Researcher: The target is DELTA-actitoxin-Aeq1c-like from Percomorphaceae, possibly a single domain of it: MSIPTHRQCTIEIQNKCSVYVLCNPHVHTVSGSCEKPLAPTLSPSESGSALFIKTPHTACGSVGVFTYDLHNISADTFGGRIAVMFSVPYDFNFYSNWYGVGVFGLDRQCGKQLFEQMYNNAERGFVRGKAKGPSLTHKGSGVTVRATMSDSYQPVMKVQVSDN

The starting design is a 73-residue minibinder: DKELEKLALRLYKLAKKYQDSGFFWAFYFVEKKLAELLKKDKLTEETVKEVEKEGEEIAKEQKKKNKDDDDDQ

Folding the sequences together gives this model.
């Protein structure tokens, strides 16, 4: 694949749930592209990673949102949809890395509207913050989503999903 | 050049205000225009004012969309 760019976001996801499999990933990129895709499933105790890069040779950052469904395999039911938003701007000298995590209903599509909503404010089933700020914690649909993002050109965003 | 630095800082501060306020498209627009104007050596009082005007129009549209989305939730 292509050489890593100087603006990118590495996602590390850890599924610490006992009953939920993270499945049915969807990605919406606002700027850049997905170089290493999300794992199709993350069973309890599994971890995975993904890489989102800027568009090479442009003055654009790495910005997007992705979702996973929460599948309770023993009950064969879905507990909801987690969402993760990231924004790594091109000019890191003046602008901040922002990120967010949330839990939504299964009818929430992973698209432009979800990104806009998560980027805007924490009042709608999610939380957002700067990479420089404190870690993020959001509880919903029987799970807790915790995240951090490093404050760098090439942040690593660590996301942990656990039972409440 | 102090004048160029003042003009650039004015747009950087505007973009940062939009970013912190959650107006991604307004932020994205100002960020891109500033980079373009600097690269092309076209950063002037007039072009800065044009960016400020259009950025605010985008922010106003985002405010309207956010209000409508809140009503849906």
């Amino acid at each position: 694949m292509s050489i890593p760019t100087h603006r990118q976001c590495t996602i590390e996801i850890q599924n610490k749930c006992s009953v939920y499999v993270l499945c049915n990933p969807h990605v919406h990129t606002v700027s850049g592209s997905c170089e290493k895709p999300l794992a199709p499933t993350l069973s309890p105790s599994e971890s995975g990673s993904a890489l989102f890069i800027k568009t090479p040779h442009t003055a654009c950052g790495s910005v997007g949102v992705f979702t996973y469904d929460l599948h309770n395999i023993s009950a064969d039911t879905f507990g909801g949809r987690i969402a993760v938003m990231f924004s790594v701007p091109y000019d890191f000298n003046f602008y901040s890395n922002w990120y967010g995590v949330g839990v939504f209903g299964l009818d929430r599509q992973c698209g432009k509207q979800l990104f806009e909503q998560m980027y805007n404010n924490a009042e709608r089933g999610f939380v957002r913050g700067k990479a420089k700020g404190p870690s993020l914690t959001h509880k919903g649909s029987g799970v807790t989503v915790r995240a951090t993002m490093s404050d760098s050109y090439q942040p690593v965003m660590k996301v942990q999903v656990s039972d409440n | 050049d102090k004048e160029l630095e003042k003009l650039a800082l004015r747009l950087y501060k505007l973009a940062k205000k939009y970013q912190d306020s959650g107006f991604f498209w307004a932020f994205y627009f100002v960020e891109k225009k500033l980079a373009e104007l600097l690269k092309k050596d076209k950063l002037t009082e007039e072009t800065v004012k044009e960016v400020e005007k259009e950025g605010e129009e985008i922010a106003k549209e985002q405010k309207k969309k956010n209000k409508d989305d809140d009503d849906d939730q």

Where does it sit?

Modeller: Against the target's aromatic loop residues Y90, F94 and Y95, the neighbouring strand residues V30, V63, W98 and K130, and a helix carrying F115, E116 and Y119. Every structure and binding outcome here is computed rather than measured.

Researcher: Take G22A+F24Y+N66D+D69S. Binder G22 grazes target Y119, F24 rests on target V30, V63, F115 and Y119, N66 hydrogen-bonds to target N120, and D69 has no stable partner. What's the likely effect?

Modeller: Likely a loss in binding. The variant has no reliable placement, and the mutations can't be judged separately.

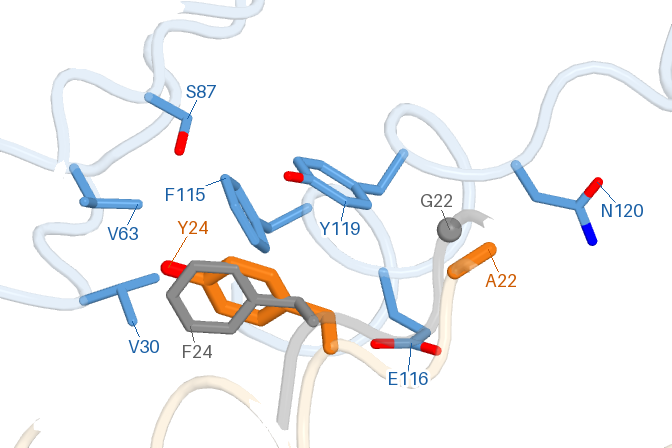
F24Y and G22A near target V30, V63, F115 and Y119, with old side chains gray, new ones orange and target residues blue. In every panel, a dashed line is a polar contact in that particular model; a bond that most other predictions lack is treated as absent in the text.

Researcher: In A15S+Q19M, both on the first helix, A15 touches target Y95, while Q19 lies against target S96 and W98 and hydrogen-bonds to the S96 backbone. True or false: predicted binding changes very little.

Modeller: False; it deteriorates, and the docking becomes uncertain. Methionine can't make glutamine's hydrogen bond, which may contribute.

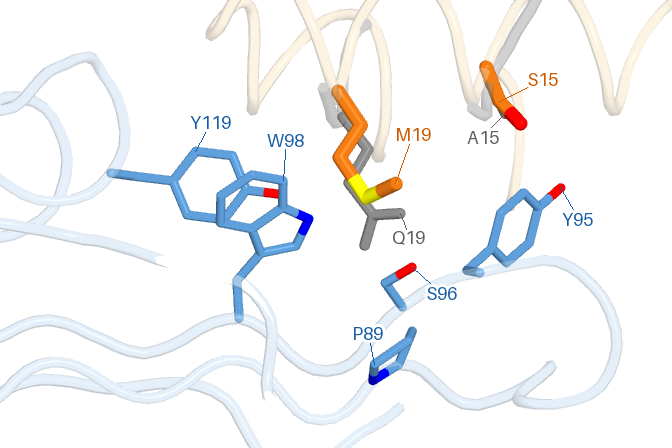
Q19M and A15S, overlaid on the earlier pose, near target Y95, S96 and W98.

Researcher: S21 only brushes target R128. What's S21A likely to do to binding?

Modeller: Likely nothing. Alanine skims target N121 and R128, so the hydroxyl seems dispensable. The starting design remains the running best.

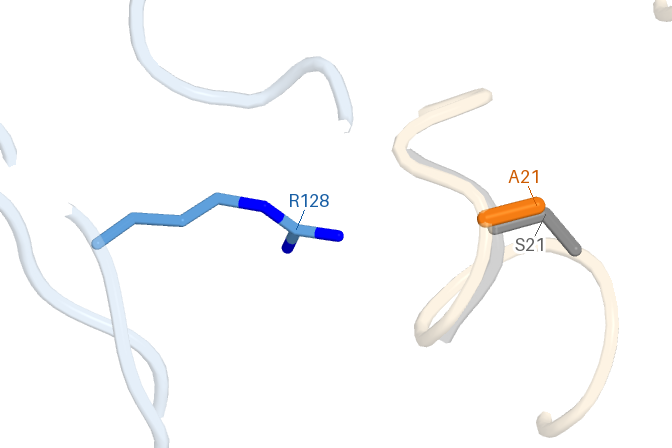
S21A beside target R128.

Researcher: D69, on the third helix, has no lasting contact. With D69L, would the complex be more or less stable?

Modeller: More stable, by prediction, so this becomes the running best. Leucine lies against target Q117, and binder N66 settles against target N120. A nonpolar side chain probably covers this helix surface more readily than a charged one.

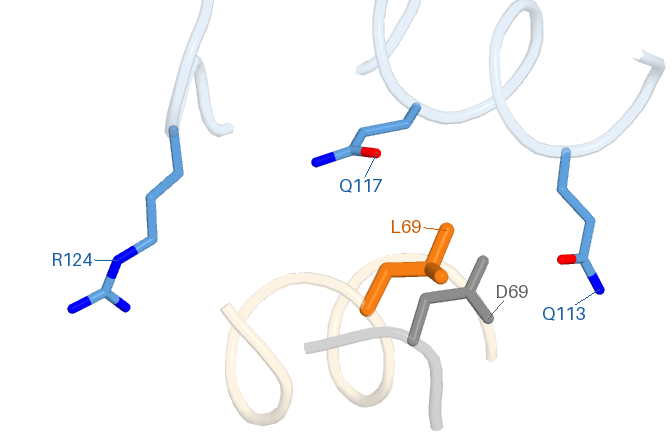
D69L near target Q113, Q117 and R124.

Researcher: On that same binder helix, K63 is clear of the target and K65 forms a salt bridge with target E116. Which direction does binding move with K63E+K65N?

Modeller: Downward, in the prediction. Neither new residue holds a contact. The lost salt bridge is the likeliest cause, though it isn't tested alone.

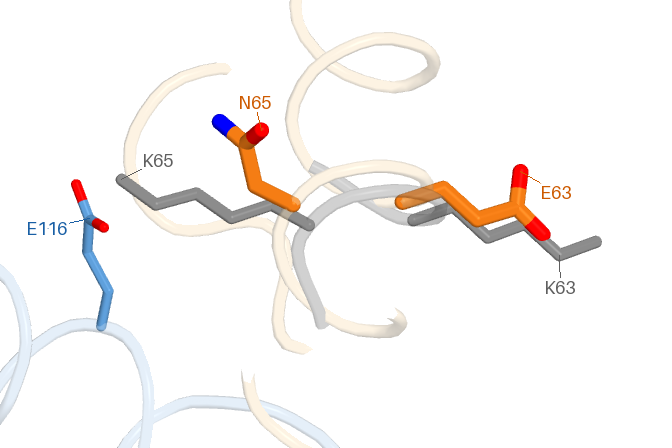
K65N and K63E with target E116.

Researcher: What's the likely effect of D20W+F24Y+L69S+D70Y? D20 pairs with target K130 and makes a backbone hydrogen bond to target R128. F24 occupies the target's V63 patch, L69 meets target Q117, and D70 grazes target R124.

Modeller: Likely a large loss, with no dependable pose. Giving up both a salt bridge and the leucine could explain it.

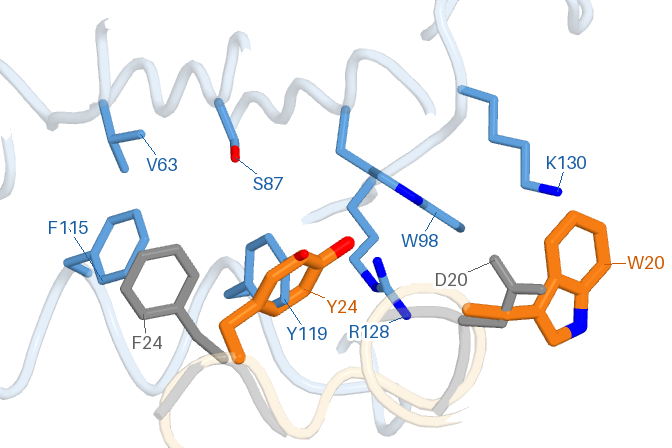
F24Y and D20W, overlaid on the earlier pose, near target V63, F115, R128 and K130.

Researcher: Q19F+L69I replaces the glutamine bonded to target S96 and the leucine on target Q117. True or false: binding is expected to change very little.

Modeller: False; it deteriorates sharply, and the binder's position is unresolved. Phenylalanine brings bulk without a hydrogen-bonding group, though isoleucine may share the blame.

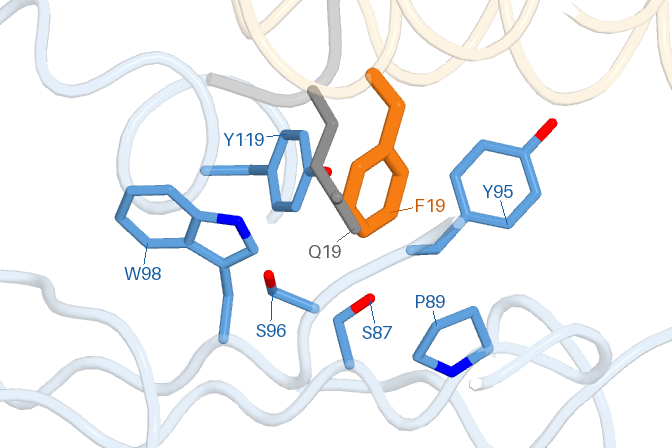
Q19F near target Y95, S96 and W98.

Researcher: Y12 hydrogen-bonds to target D91 and leans on F94 and Y95. Loop residues G22 and F23 skim target Y119, and F27 sits on target P89 and Y95. What's Y12L+G22E+F23N+F27W likely to do?

Modeller: Likely diminish binding greatly, leaving no convincing placement. Tryptophan may crowd the target, or the loop may need glycine's flexibility.

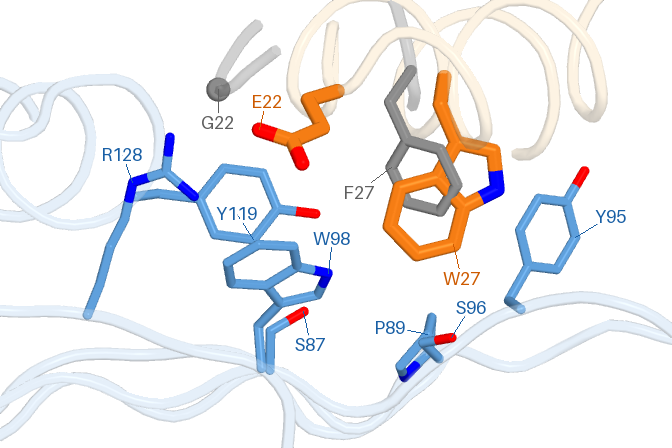
F27W and G22E near target P89, Y95, Y119 and R128.

Researcher: If Q19I alone replaced the glutamine against target S96 and W98, would the complex be more or less stable?

Modeller: Much less stable, as modelled, with the pose in doubt. Branched, nonpolar isoleucine can't bond to the S96 backbone, which suggests that packing alone isn't enough here.

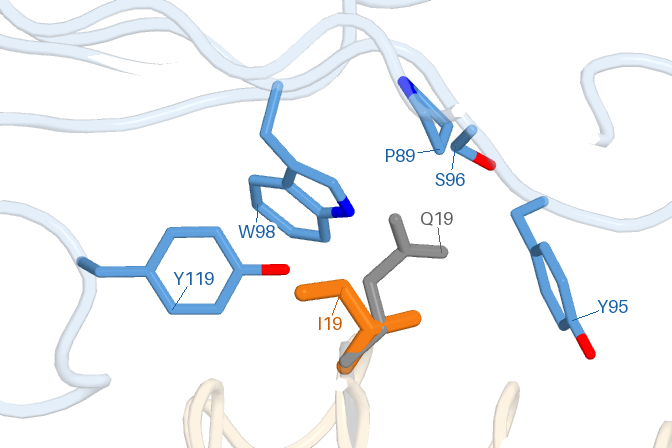
Q19I, overlaid on the earlier pose, near target Y95, S96 and W98.

Researcher: Which direction does binding move with Q19E, at the same spot by target S96?

Modeller: Steeply downward, by prediction, and no clear docking emerges. Glutamate has nearly glutamine's shape but is charged and can't donate a hydrogen bond. The site probably wants the neutral amide.

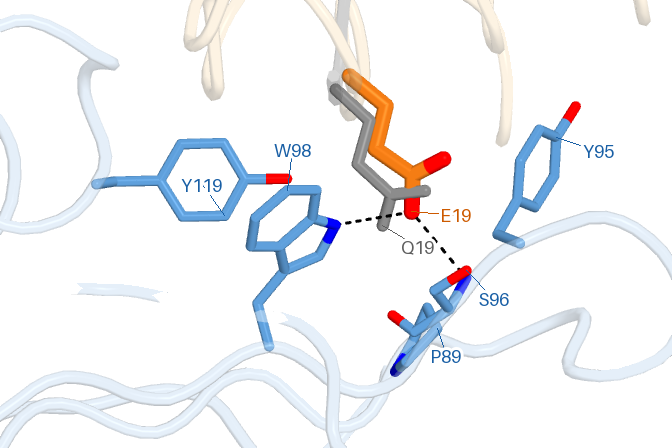
Q19E near target Y95, S96 and W98.

Researcher: Q19F+G22T changes that glutamine along with the glycine skimming target Y119 and N120. What's the likely effect?

Modeller: Likely a large loss, without a trustworthy pose. That fits the other replacements of Q19, so threonine's part is unknown.

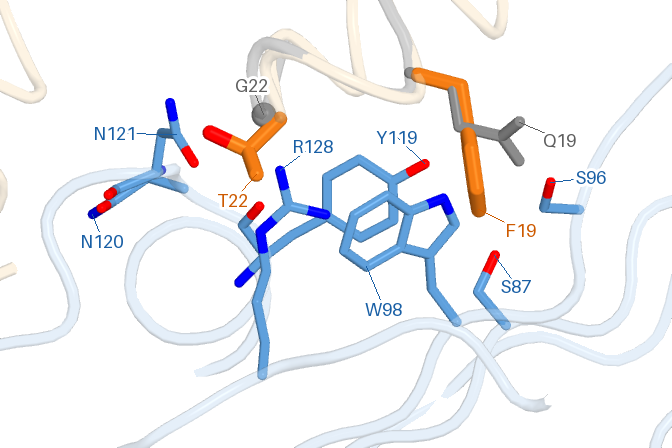
Q19F and G22T, overlaid on the earlier pose, near target S96, W98 and Y119.

Researcher: F24, on the second helix, nestles among target V30, V63, F115 and Y119. True or false: F24M changes predicted binding very little.

Modeller: False; it deteriorates severely, and the binder can't be placed with confidence. Methionine is hydrophobic too, so this patch probably needs a ring's broad, rigid face.

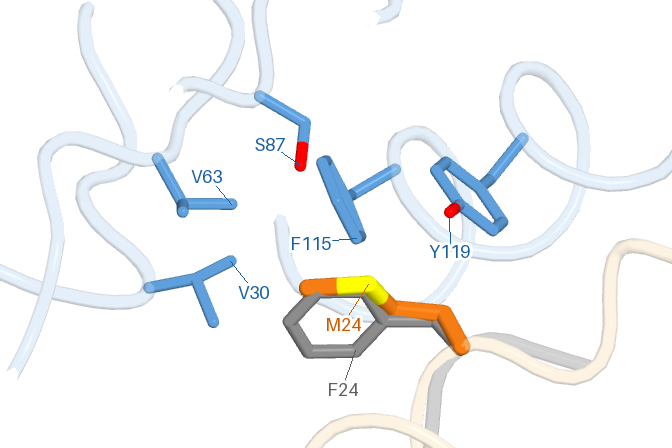
F24M among target V30, V63, F115 and Y119.

Researcher: What's Y12R+F24Y likely to do? Y12 touches target D91, F94 and Y95, and F24 fills the patch just described.

Modeller: Likely enhance binding, and both mutations join the running best. Y24 keeps the same partners. R12 retains only target F94, while binder K16 now reaches target Y95. Arginine can sit well against aromatic rings, but neither mutation can be credited alone. Tyrosine is evidently tolerated at 24, so its earlier losses may stem from the accompanying mutations.

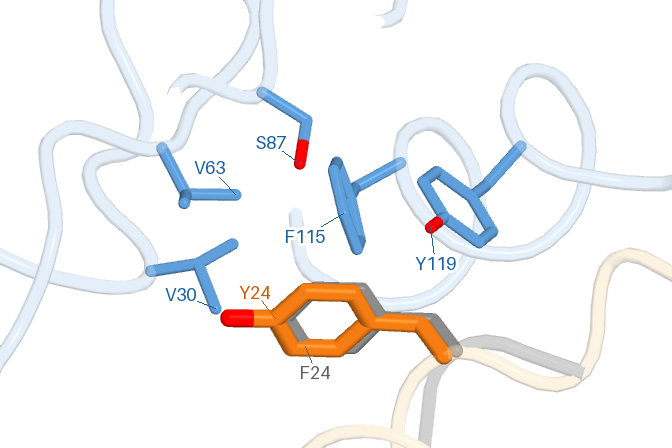
F24Y among target V30, V63, F115 and Y119.

Researcher: R12 rests on target F94 and Y24 on the V63 patch. W25 lies on target V30, K112 and E116, hydrogen-bonding to E116, which also pairs with binder K65. With R12K+Y24F+W25F+K65D, would the complex be more or less stable?

Modeller: Far less stable, in the prediction. K12, F24 and F25 keep their packing, but F25 lacks the hydrogen bond, and D65 puts a negative charge beside target E116. Binder Q19 also loses a backbone bond to target R128. The changes around E116 look the likeliest cause.

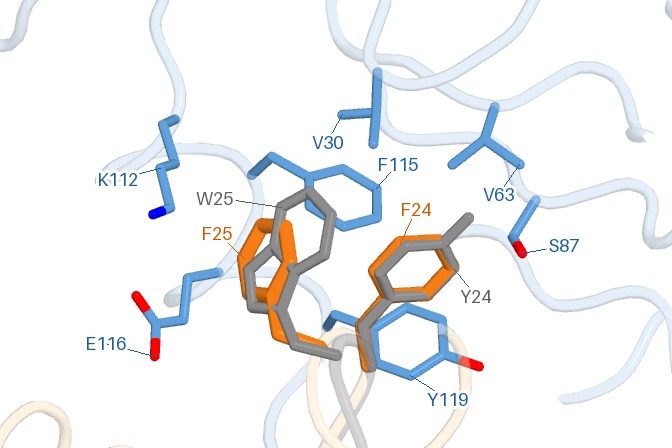
Y24F and W25F near target V30, K112, F115 and E116.

Researcher: Which direction does binding move with R12L+D20E+S21N+F27I? R12 touches target F94, D20 pairs with target K130, S21 brushes target N121, and F27 covers target P89 and Y95.

Modeller: It's predicted to fall a long way, with no settled pose. D20E keeps its charge, so lost packing at 12 or 27 is plausible, though unproven.

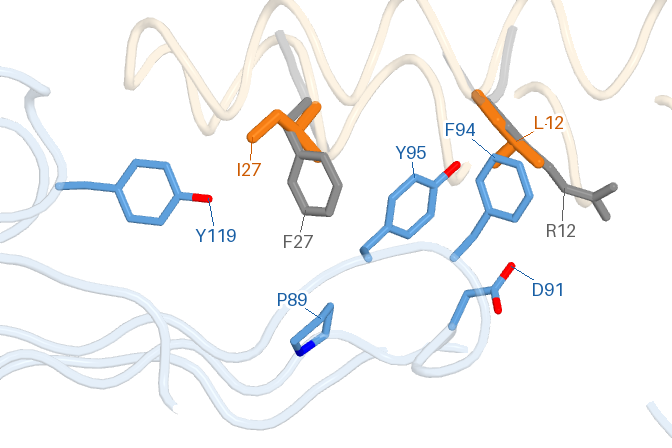
R12L and F27I, overlaid on the earlier pose, near target P89, F94 and Y95.

Researcher: What's the likely effect of A15G+S21A+K32Q+K63E? A15 sits against target Y95, S21 grazes target N121, and neither lysine has a steady partner.

Modeller: Likely a gain, making this the running best. Q32 hydrogen-bonds to the backbone of target A59. G15 draws back from target Y95, and Q19 shifts its packing from target S96 to Y95, which K16 leaves. A21 and E63 add little or no contact. The new bond or the repacking may help, but neither is isolated.

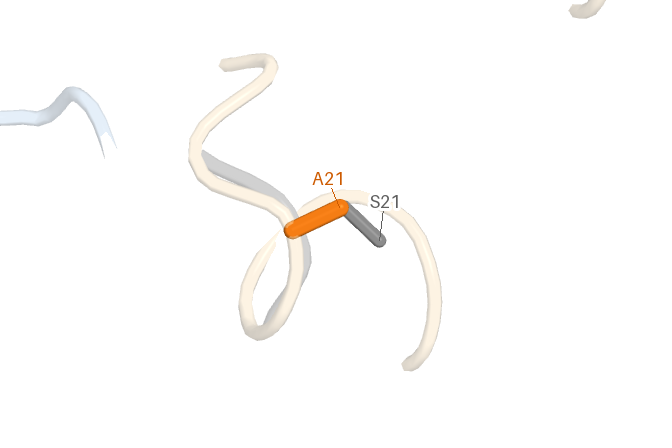
S21A, with no target residue near enough to draw.

Researcher: G15 lightly touches target Y95, and N66 lies against target N120. True or false: G15D+N66F changes expected binding very little.

Modeller: False; it deteriorates heavily, and the docking is unreliable. A charge beside an aromatic ring could be costly, as could phenylalanine's bulk at a polar contact.

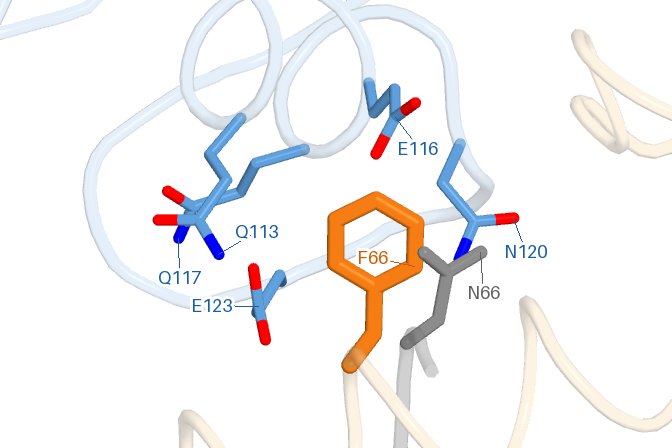
N66F near target E116, Q117 and N120.

Researcher: Y28 just reaches target C60, and D70 skims target A122 and R124. What's Y28L+D70N likely to do?

Modeller: Likely enhance binding, so both are carried forward. L28 holds no contact, N70 stays peripheral, and binder E31 gains packing on target D91. These small shifts don't clearly explain the gain.

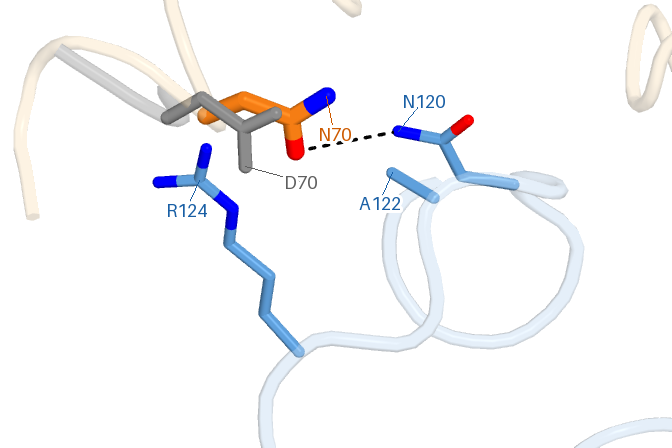
D70N near target N120, A122 and R124.

Researcher: V48, on the third helix, makes no regular contact with the target. With V48A, would the complex be more or less stable?

Modeller: About equally stable, as computed. Alanine is also clear of the interface, and the running best keeps valine.

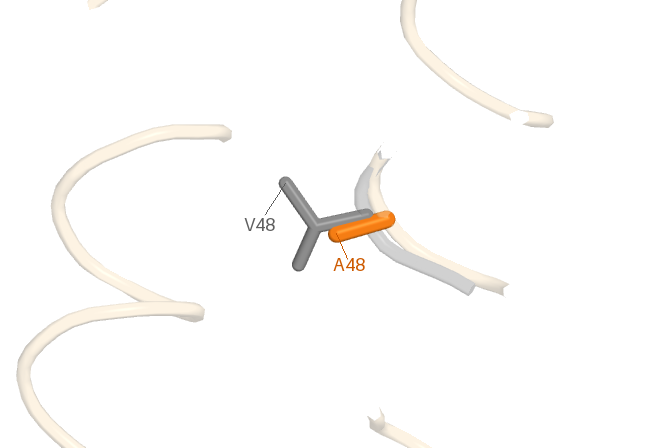
V48A, with no target residue close enough to show.

Researcher: Which design is best overall?

Modeller: The one carrying Y12R+A15G+S21A+F24Y+Y28L+K32Q+K63E+D69L+D70N. It has a confidently modelled interface and is predicted to bind far better than the start: DKELEKLALRLRKLGKKYQDAGFYWAFLFVEQKLAELLKKDKLTEETVKEVEKEGEEIAKEQEKKNKDLNDDQ

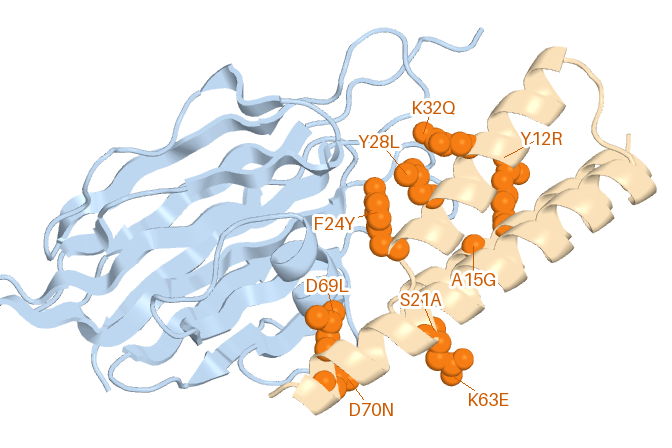
The final complex, with the target pale blue, the binder pale orange and side chains that differ from the start as orange spheres.

Researcher: So what does this target want from a binder?

Modeller: The predictions favor glutamine at binder position 19, bonding to the backbone of target S96, and an aromatic ring at 24 against target V30, V63, F115 and Y119. They also favor leucine over aspartate at 69, near target Q113 and Q117. Single mutations support those choices.

Combined mutations and contacts give weaker support to the rest. Binder W25 and K65 offer a hydrogen-bond donor and a positive charge to target E116, D20 pairs with target K130, and N66 meets target N120. Binder R12, K16 and F27 cover the target's P89, F94 and Y95, while E31 bonds to the backbone of target Y90 and D91.

The predictions argue against nonpolar or acidic replacements for Q19 and methionine at 24, and more tentatively against a negative charge at 15 or 65.